# Reading the binding surface of a SUKH-4 immunity protein

A lysine stands partway along a helix of the target, its long, charge-tipped side chain next to a run of leucine, isoleucine and valine. The target is a SUKH-4 family immunity protein from an unclassified Streptomyces, possibly a single domain of it, and the binder is a 64-residue minibinder with three helices. All structures and binding effects here are computed, and none is measured.

Target sequence: MARTVPGQEVHVRREARQAQGPPEACRSWLRVGYFPTAIAALNPADGRIYEFSHDGDGNPVLIHRNVESLVRSLIVLKKFCEEREENEDLDPQELRRRIEAFDDLPFAVERSEWNRMYEEIVDGIF

Starting binder: MDELEEIIEKAEDFLEKLDEGEKKLKEFFESFVKVLLEQLRQNPSSPHVKRLVRIFKEFIEEER

Structure prediction before any mutation:
């Protein structure tokens, strides 16, 4: 399997991200968290939350209306995971429906971390 | 009493009590708590940081 060289791939990704830095328009943004493959940051000009993917082209992806949406979504995820421990038949779409009740953005962009997590839950690998 | 120090203590307690549920869930919360603490130290006057802290504190109090 030549798909990855774990030590070198991880090392290169960290160095490349730190060495490149964010686009000039995003330098003042506030980092607010880490997803497995992206950094979440707040744009102070509009109060919205964006992600910057390790594998992306450096362009921010809009994923939450505001900080409240981000925190509520994480709470929903926590509660969803707790419910799945007690009910293995809990429909993964329930996670998506609960978040979309207050914010359409997390699942609007196909490549978002929220869609990636959803697909992993559906595939049983989350 | 230093309110910043109180928030740090509560966040660290929350992380210690976070169960073995899904490993990715734990990683997400650990990431956000670590960044929250970093932001409190570096940008304590930011209205965005203050809002994030308030919302997270309310979550901890309601869920635990």
């Amino acid at each position: 399997m030549a798909r990855t060289v774990p030590g070198q791939e991880v090392h290169v990704r960290r160095e490349a991200r730190q060495a490149q830095g964010p686009p000039e328009a995003c330098r003042s943004w506030l980092r607010v968290g880490y997803f497995p493959t992206a950094i979440a940051a707040l744009n102070p000009a509009d109060g919205r939350i964006y992600e910057f993917s390790h594998d992306g082209d450096g362009n921010p992806v809009l994923i939450h209306r505001n900080v409240e949406s981000l925190v509520r979504s994480l709470i929903v995820l926590k509660k969803f995971c707790e419910e799945r421990e007690e009910n293995e038949d809990l429909d993964p779409q329930e996670l998506r429906r609960r978040i979309e009740a207050f914010d359409d953005l997390p699942f609007a962009v196909e490549r978002s971390e929220w869609n990636r997590m959803y697909e992993e839950i559906v595939d049983g690998i989350f | 009493m230093d309110e910043l120090e109180e928030i740090i203590e509560k966040a660290e307690d929350f992380l210690e009590k976070l169960d073995e549920g899904e490993k990715k869930l734990k990683e997400f919360f650990e990431s956000f708590v670590k960044v929250l603490l970093e932001q409190l130290r570096q940008n304590p006057s930011s209205p965005h940081v203050k809002r994030l802290v308030r919302i997270f504190k309310e979550f901890i109090e309601e869920e635990r």

That lysine is the target's K78. The binder's second and third helices lie against the K78 helix and neighboring strands, while its first helix and the following loop reach in alongside. Each candidate is made from, and compared with, the best design so far, called the parent.

## 1. R51K

R51, in the binder's third helix, forms a salt bridge with target E68. With lysine there, predicted binding persists about unchanged. The lysine cannot be placed with confidence, but keeping the positive charge may be enough. The parent stays.

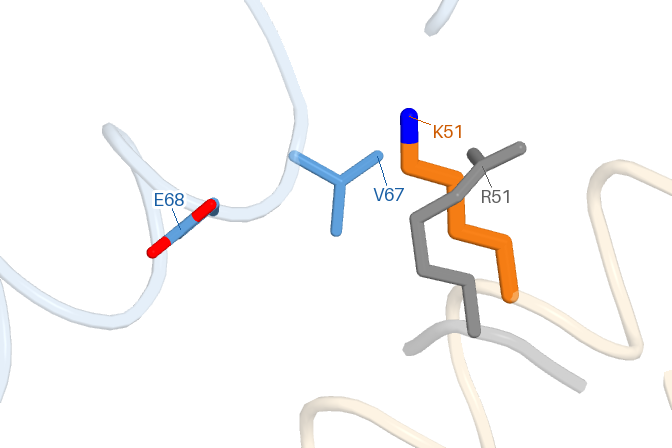
R51K near target V67 and E68, with the old side chain in gray, the new one in orange and target residues in blue. Each close-up shows one of several predicted models, with close polar atoms joined by dashes; the text counts only contacts that most of the models share.

## 2. E22Y

E22, in the loop after the first helix, rests against target C81. On this target, E22Y is a probable wash in the prediction. The tyrosine keeps that contact, hydrogen-bonds to the backbone of target C81 and reaches target E85. More contacts do not guarantee a gain, and the mutation is dropped.

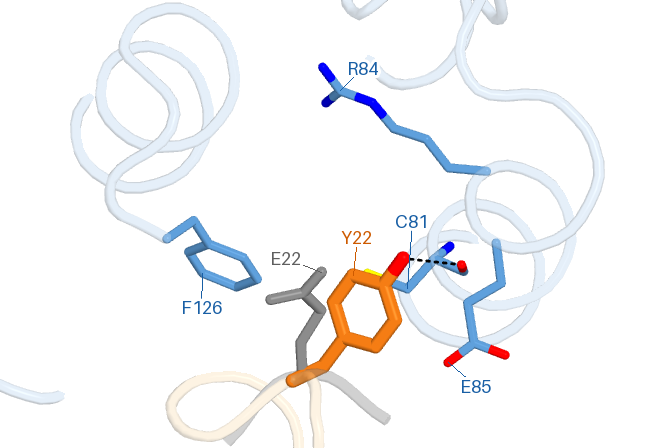
E22Y with target C81, R84, E85 and F126.

## 3. E63D

E63, near the end of the third helix, pairs with target K79. The E63D variant is predicted to bind about as strongly as the parent. Aspartate offers the same charge on a shorter arm, though its placement is too uncertain to say whether the salt bridge survives. The parent is unchanged.

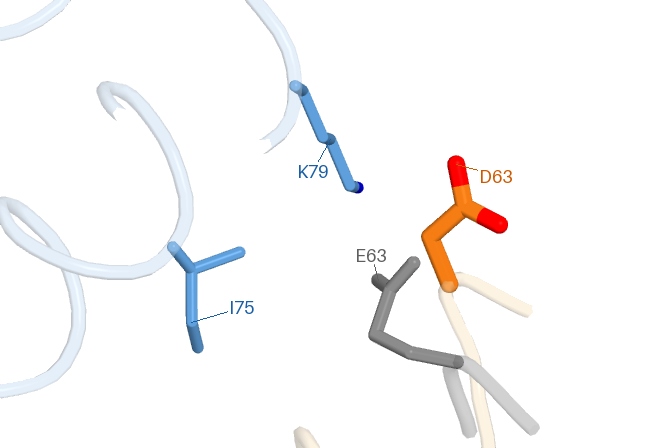
E63D with target I75 and K79.

## 4. L18F and G21E

Both positions lie in the binder's first loop, where L18 grazes target K78 and G21 only brushes target E85. After the two mutations, the binder is expected to hold on more tightly than the parent does.

F18 now lies against target K78, whose hydrocarbon stem can suit an aromatic ring. E21 lands near the like charge of target E85, which hardly looks helpful. Neither mutation is tested alone, so the credit belongs to the pair, and both enter the new parent.

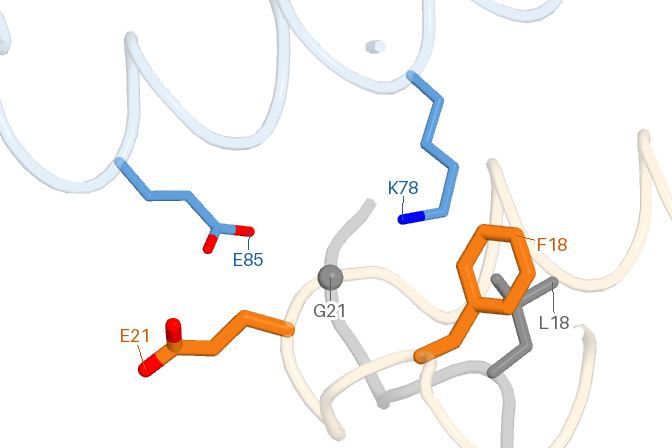
L18F and G21E with target K78 and E85.

## 5. I55A

I55, in the middle of the third helix, sits against target E68 and V71. With alanine, the modelled interface is plausibly far more stable.

A55 touches the same two residues, so its contacts do not explain the gain. Alanine favors helices, and its small size may let the two proteins settle together more comfortably. Elsewhere, binder E63 picks up a salt bridge with target K78. I55A is carried forward.

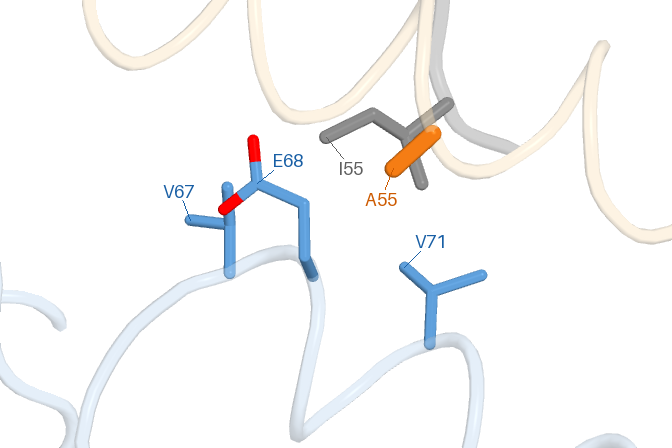
I55A with target V67, E68 and V71.

## 6. F14L

F14 reaches from the first helix to target I75 and K78. The predicted outcome for F14L is a large loss of affinity. Leucine makes no lasting contact with the target, and binder F29 also loses target K78. Hydrophobicity alone seems insufficient here without the ring's reach. F14 stays.

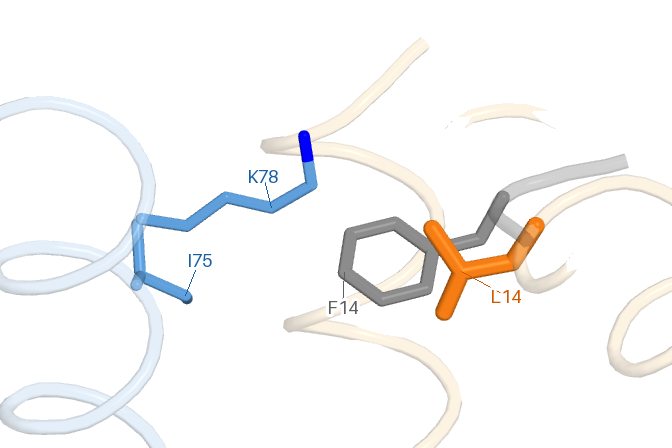
F14L with target I75 and K78.

## 7. F28Y

F28, in the second helix, nestles among target F35, P36, L74 and L77. With tyrosine, computed binding remains much as it was. The ring keeps target F35 and P36 but trades the two leucines for target M117, apparently an even exchange. The parent keeps F28.

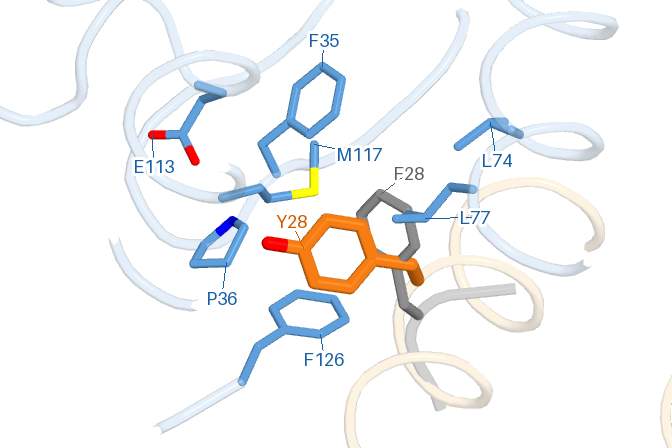
F28Y with target F35, P36, L74, L77, E113, M117 and F126.

## 8. R51Y

In the current parent, R51 leans on target V67 and forms its salt bridge with target E68. R51Y is predicted to be a severe impairment. The model gives no reliable position for the tyrosine. Since lysine was tolerated earlier, the lost positive charge is a reasonable suspect. R51 is retained.

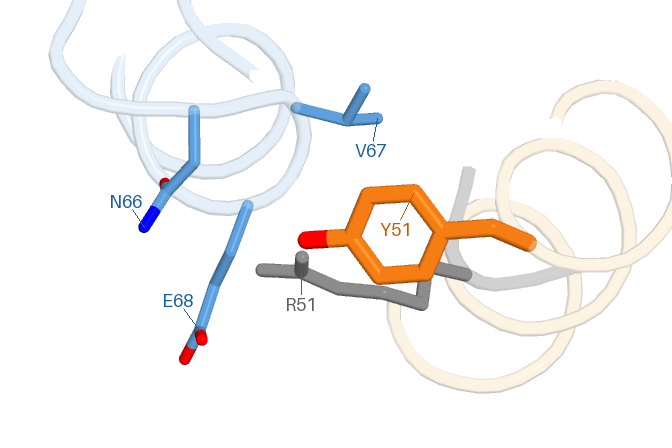
R51Y with target N66, V67 and E68.

## 9. L52V

L52, in the third helix, spans target V32 on a strand and target V67 on the helix. The L52V variant is computed to bind far less strongly than the parent. Valine keeps only target V67. It is probably too short to bridge the two, and its branching near the backbone is less suited to a helix. The mutation is discarded.

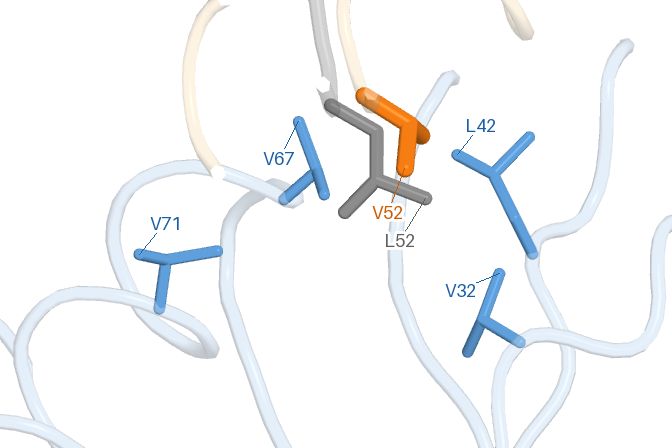
L52V with target V32, L42, V67 and V71.

## 10. L52P

The same leucine, lying across target V32 and V67, now becomes proline. The binder is expected to grip much more loosely than the parent does. Like valine, proline keeps target V67 and loses target V32, which supports the idea that reach matters. It also lacks the backbone NH that a helix uses for hydrogen bonding. L52 stays.

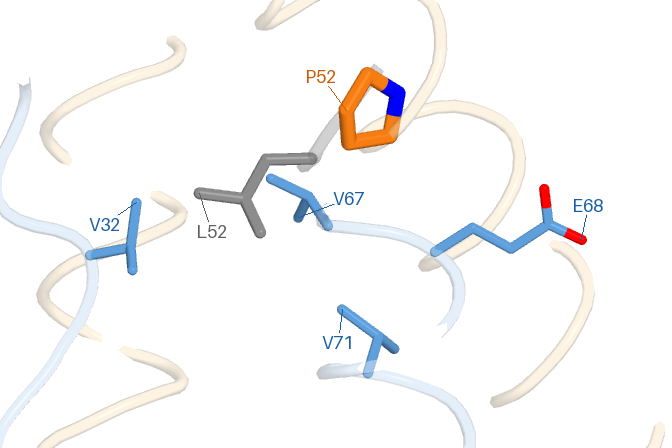
L52P with target V32, V67, E68 and V71.

## 11. F14W and L25D

F14 contacts target I75 and K78, while L25, early in the second helix, sits against target L77, K78 and C81. With both mutations, the modelled interface is plausibly less stable.

W14 keeps only target K78. D25 gives up the leucine's contacts and merely skims target F126. A charge on a largely nonpolar patch could be costly, but the tryptophan may share the blame. Neither is kept.

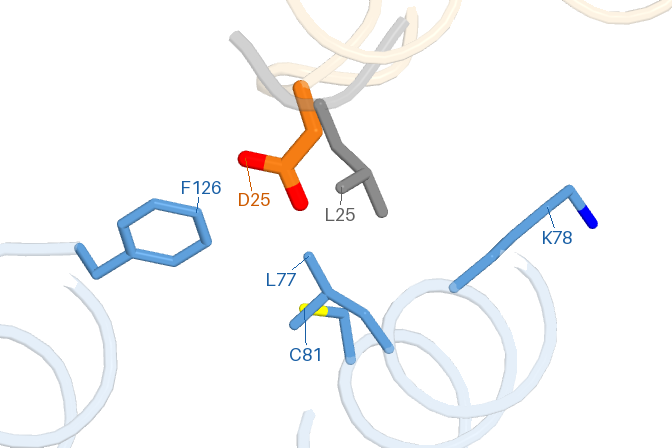
L25D with target L77, K78, C81 and F126.

## 12. H48V

H48, early in the third helix, touches target L42 and P44 and hydrogen-bonds to the backbone of that proline. The prediction for H48V is a loss of affinity. Valine retains only target L42. It is smaller and its side chain cannot hydrogen-bond, and either difference could matter. The parent keeps its histidine.

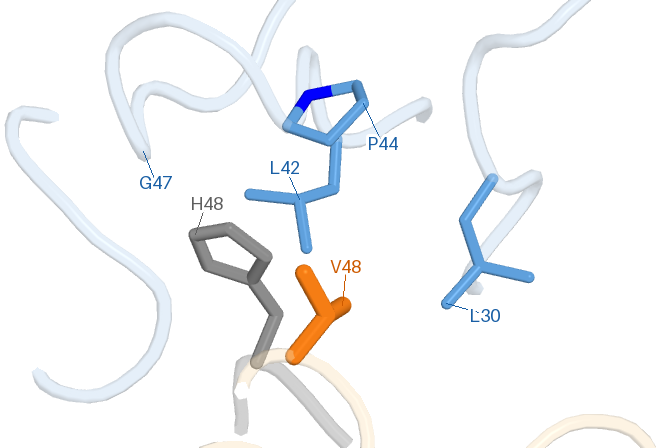
H48V with target L30, L42, P44 and G47.

## 13. F32L

F32, in the middle of the second helix, rests on target L74. Relative to the parent, predicted binding deteriorates with F32L. The leucine hardly reaches target V32, and binder L25, F29 and V35 each lose a contact. The larger ring may help seat the whole helix, and it stays.

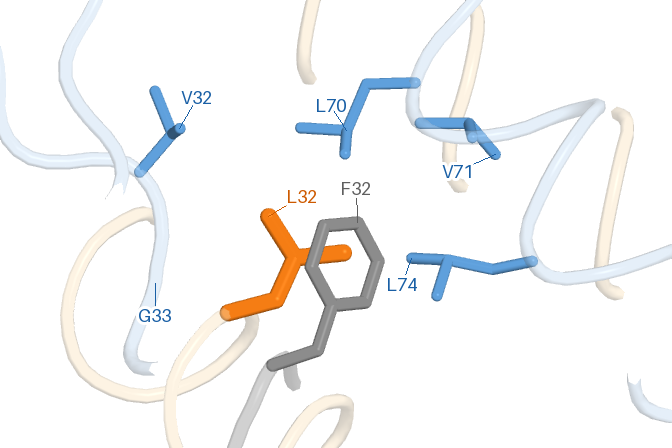
F32L with target V32, G33, L70, V71 and L74.

## 14. E63F

E63 now lies along target K78 and K79, with a salt bridge to the former and the like charge of target E82 close by. In the prediction, E63F is a probable large improvement.

F63 lies against target I75, K78, K79 and E82. It likely helps by covering the isoleucine and the lysine stems while removing a repulsion, neither of which aspartate could be expected to offer. The binder also shifts: its E22 takes over the salt bridge to target K78, and its K17 backbone hydrogen-bonds to that lysine. This candidate becomes the parent.

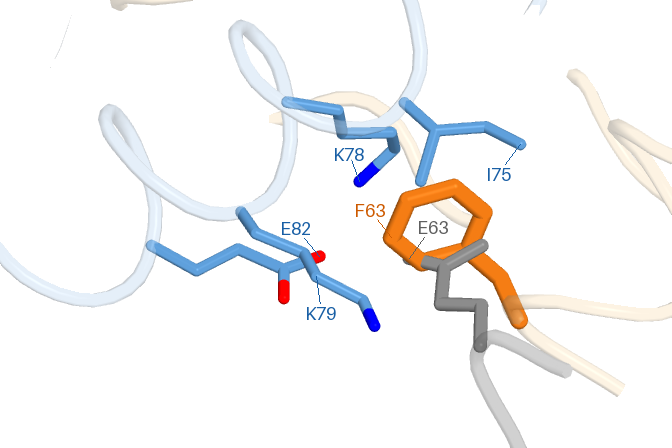
E63F with target I75, K78, K79 and E82.

## 15. F29Y and E62Q

In this parent, F29 in the second helix has no consistent target contact, while E62 in the third touches target I75 and forms a salt bridge with target K79. The double variant is predicted to bind less strongly than the parent.

Y29 lies against target L74 and K78 and hydrogen-bonds to the backbone there. Q62 keeps target I75 and replaces the salt bridge with a hydrogen bond. Meanwhile, binder K17 and E22 lose their polar links to target K78. This candidate alone cannot separate the two mutations, and the parent stands.

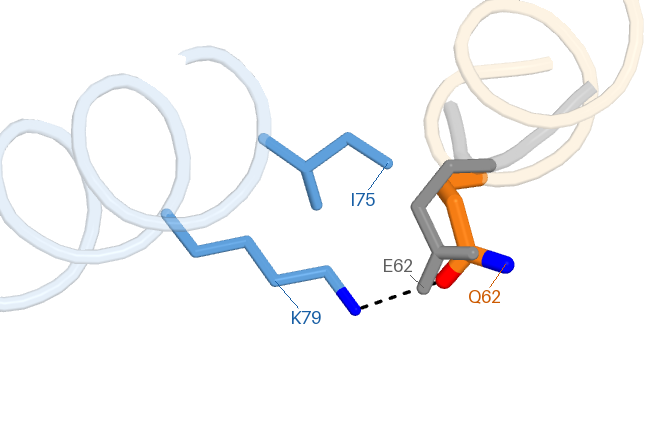
E62Q with target I75 and K79.

## 16. F29Y

Here F29, still without a regular partner on the target, is mutated by itself. The binder is expected to hold on far more loosely than the parent does.

Y29 makes the same backbone hydrogen bonds and also touches target L77, but the binder shifts, and its K17 and E22 again lose their links to target K78. The added hydroxyl may win local contacts at the expense of a better overall fit. The paired candidate suffered less, so E62Q may cushion the damage, though it is never tested alone. F29 stays.

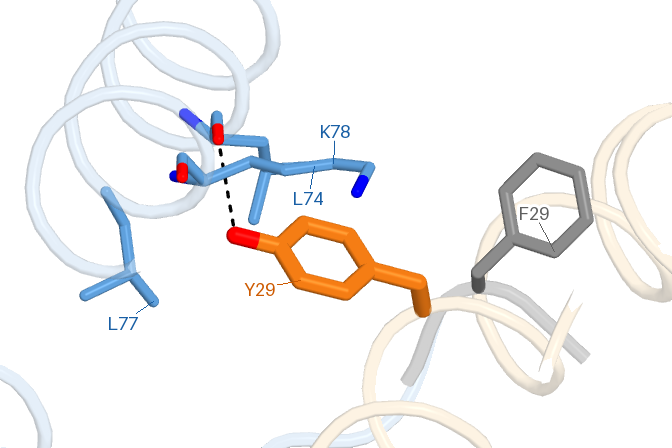
F29Y with target L74, L77 and K78.

## What this target wants

The best design is candidate 14, carrying L18F, G21E, I55A and E63F. It is predicted to bind far better than the starting binder, with a confidently modelled interface.

Final binder: MDELEEIIEKAEDFLEKFDEEEKKLKEFFESFVKVLLEQLRQNPSSPHVKRLVRAFKEFIEEFR

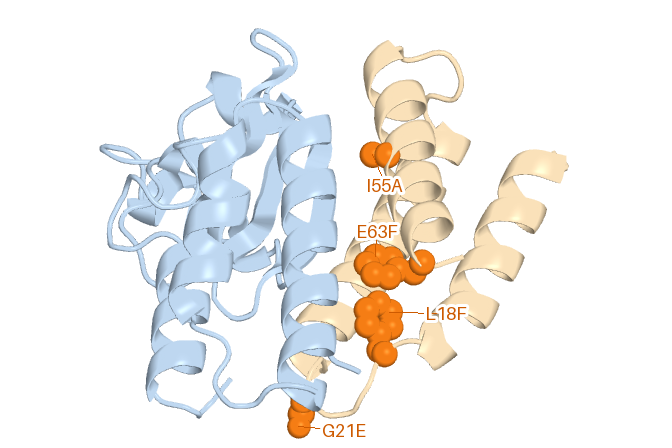
The final complex, with the target in pale blue, the binder in pale orange and side chains that differ from the start as orange spheres.

The predictions favor surrounding target K78 with nonpolar side chains while leaving polar partners for its tip. Binder F14 and F63 have the clearest support, F18 arrives only as part of a pair, and L25 completes the packing. Binder K17 and E22 supply the polar links.

Along the second helix, they favor phenylalanine at binder positions 29 and 32, while 28 accepts either phenylalanine or tyrosine. In the third, they favor histidine at 48 beside target P44, a positive charge at 51 for target E68, a full-length leucine at 52 across target V32 and V67, and a small alanine at 55 over target V71.

The changes to avoid, on these predictions, are shrinking binder positions 14, 32, 48 or 52, putting tyrosine at 29 or 51, and combining tryptophan at 14 with aspartate at 25. Added hydrogen bonds are no assurance of better predicted binding, and near target K78 the overall fit appears to matter more.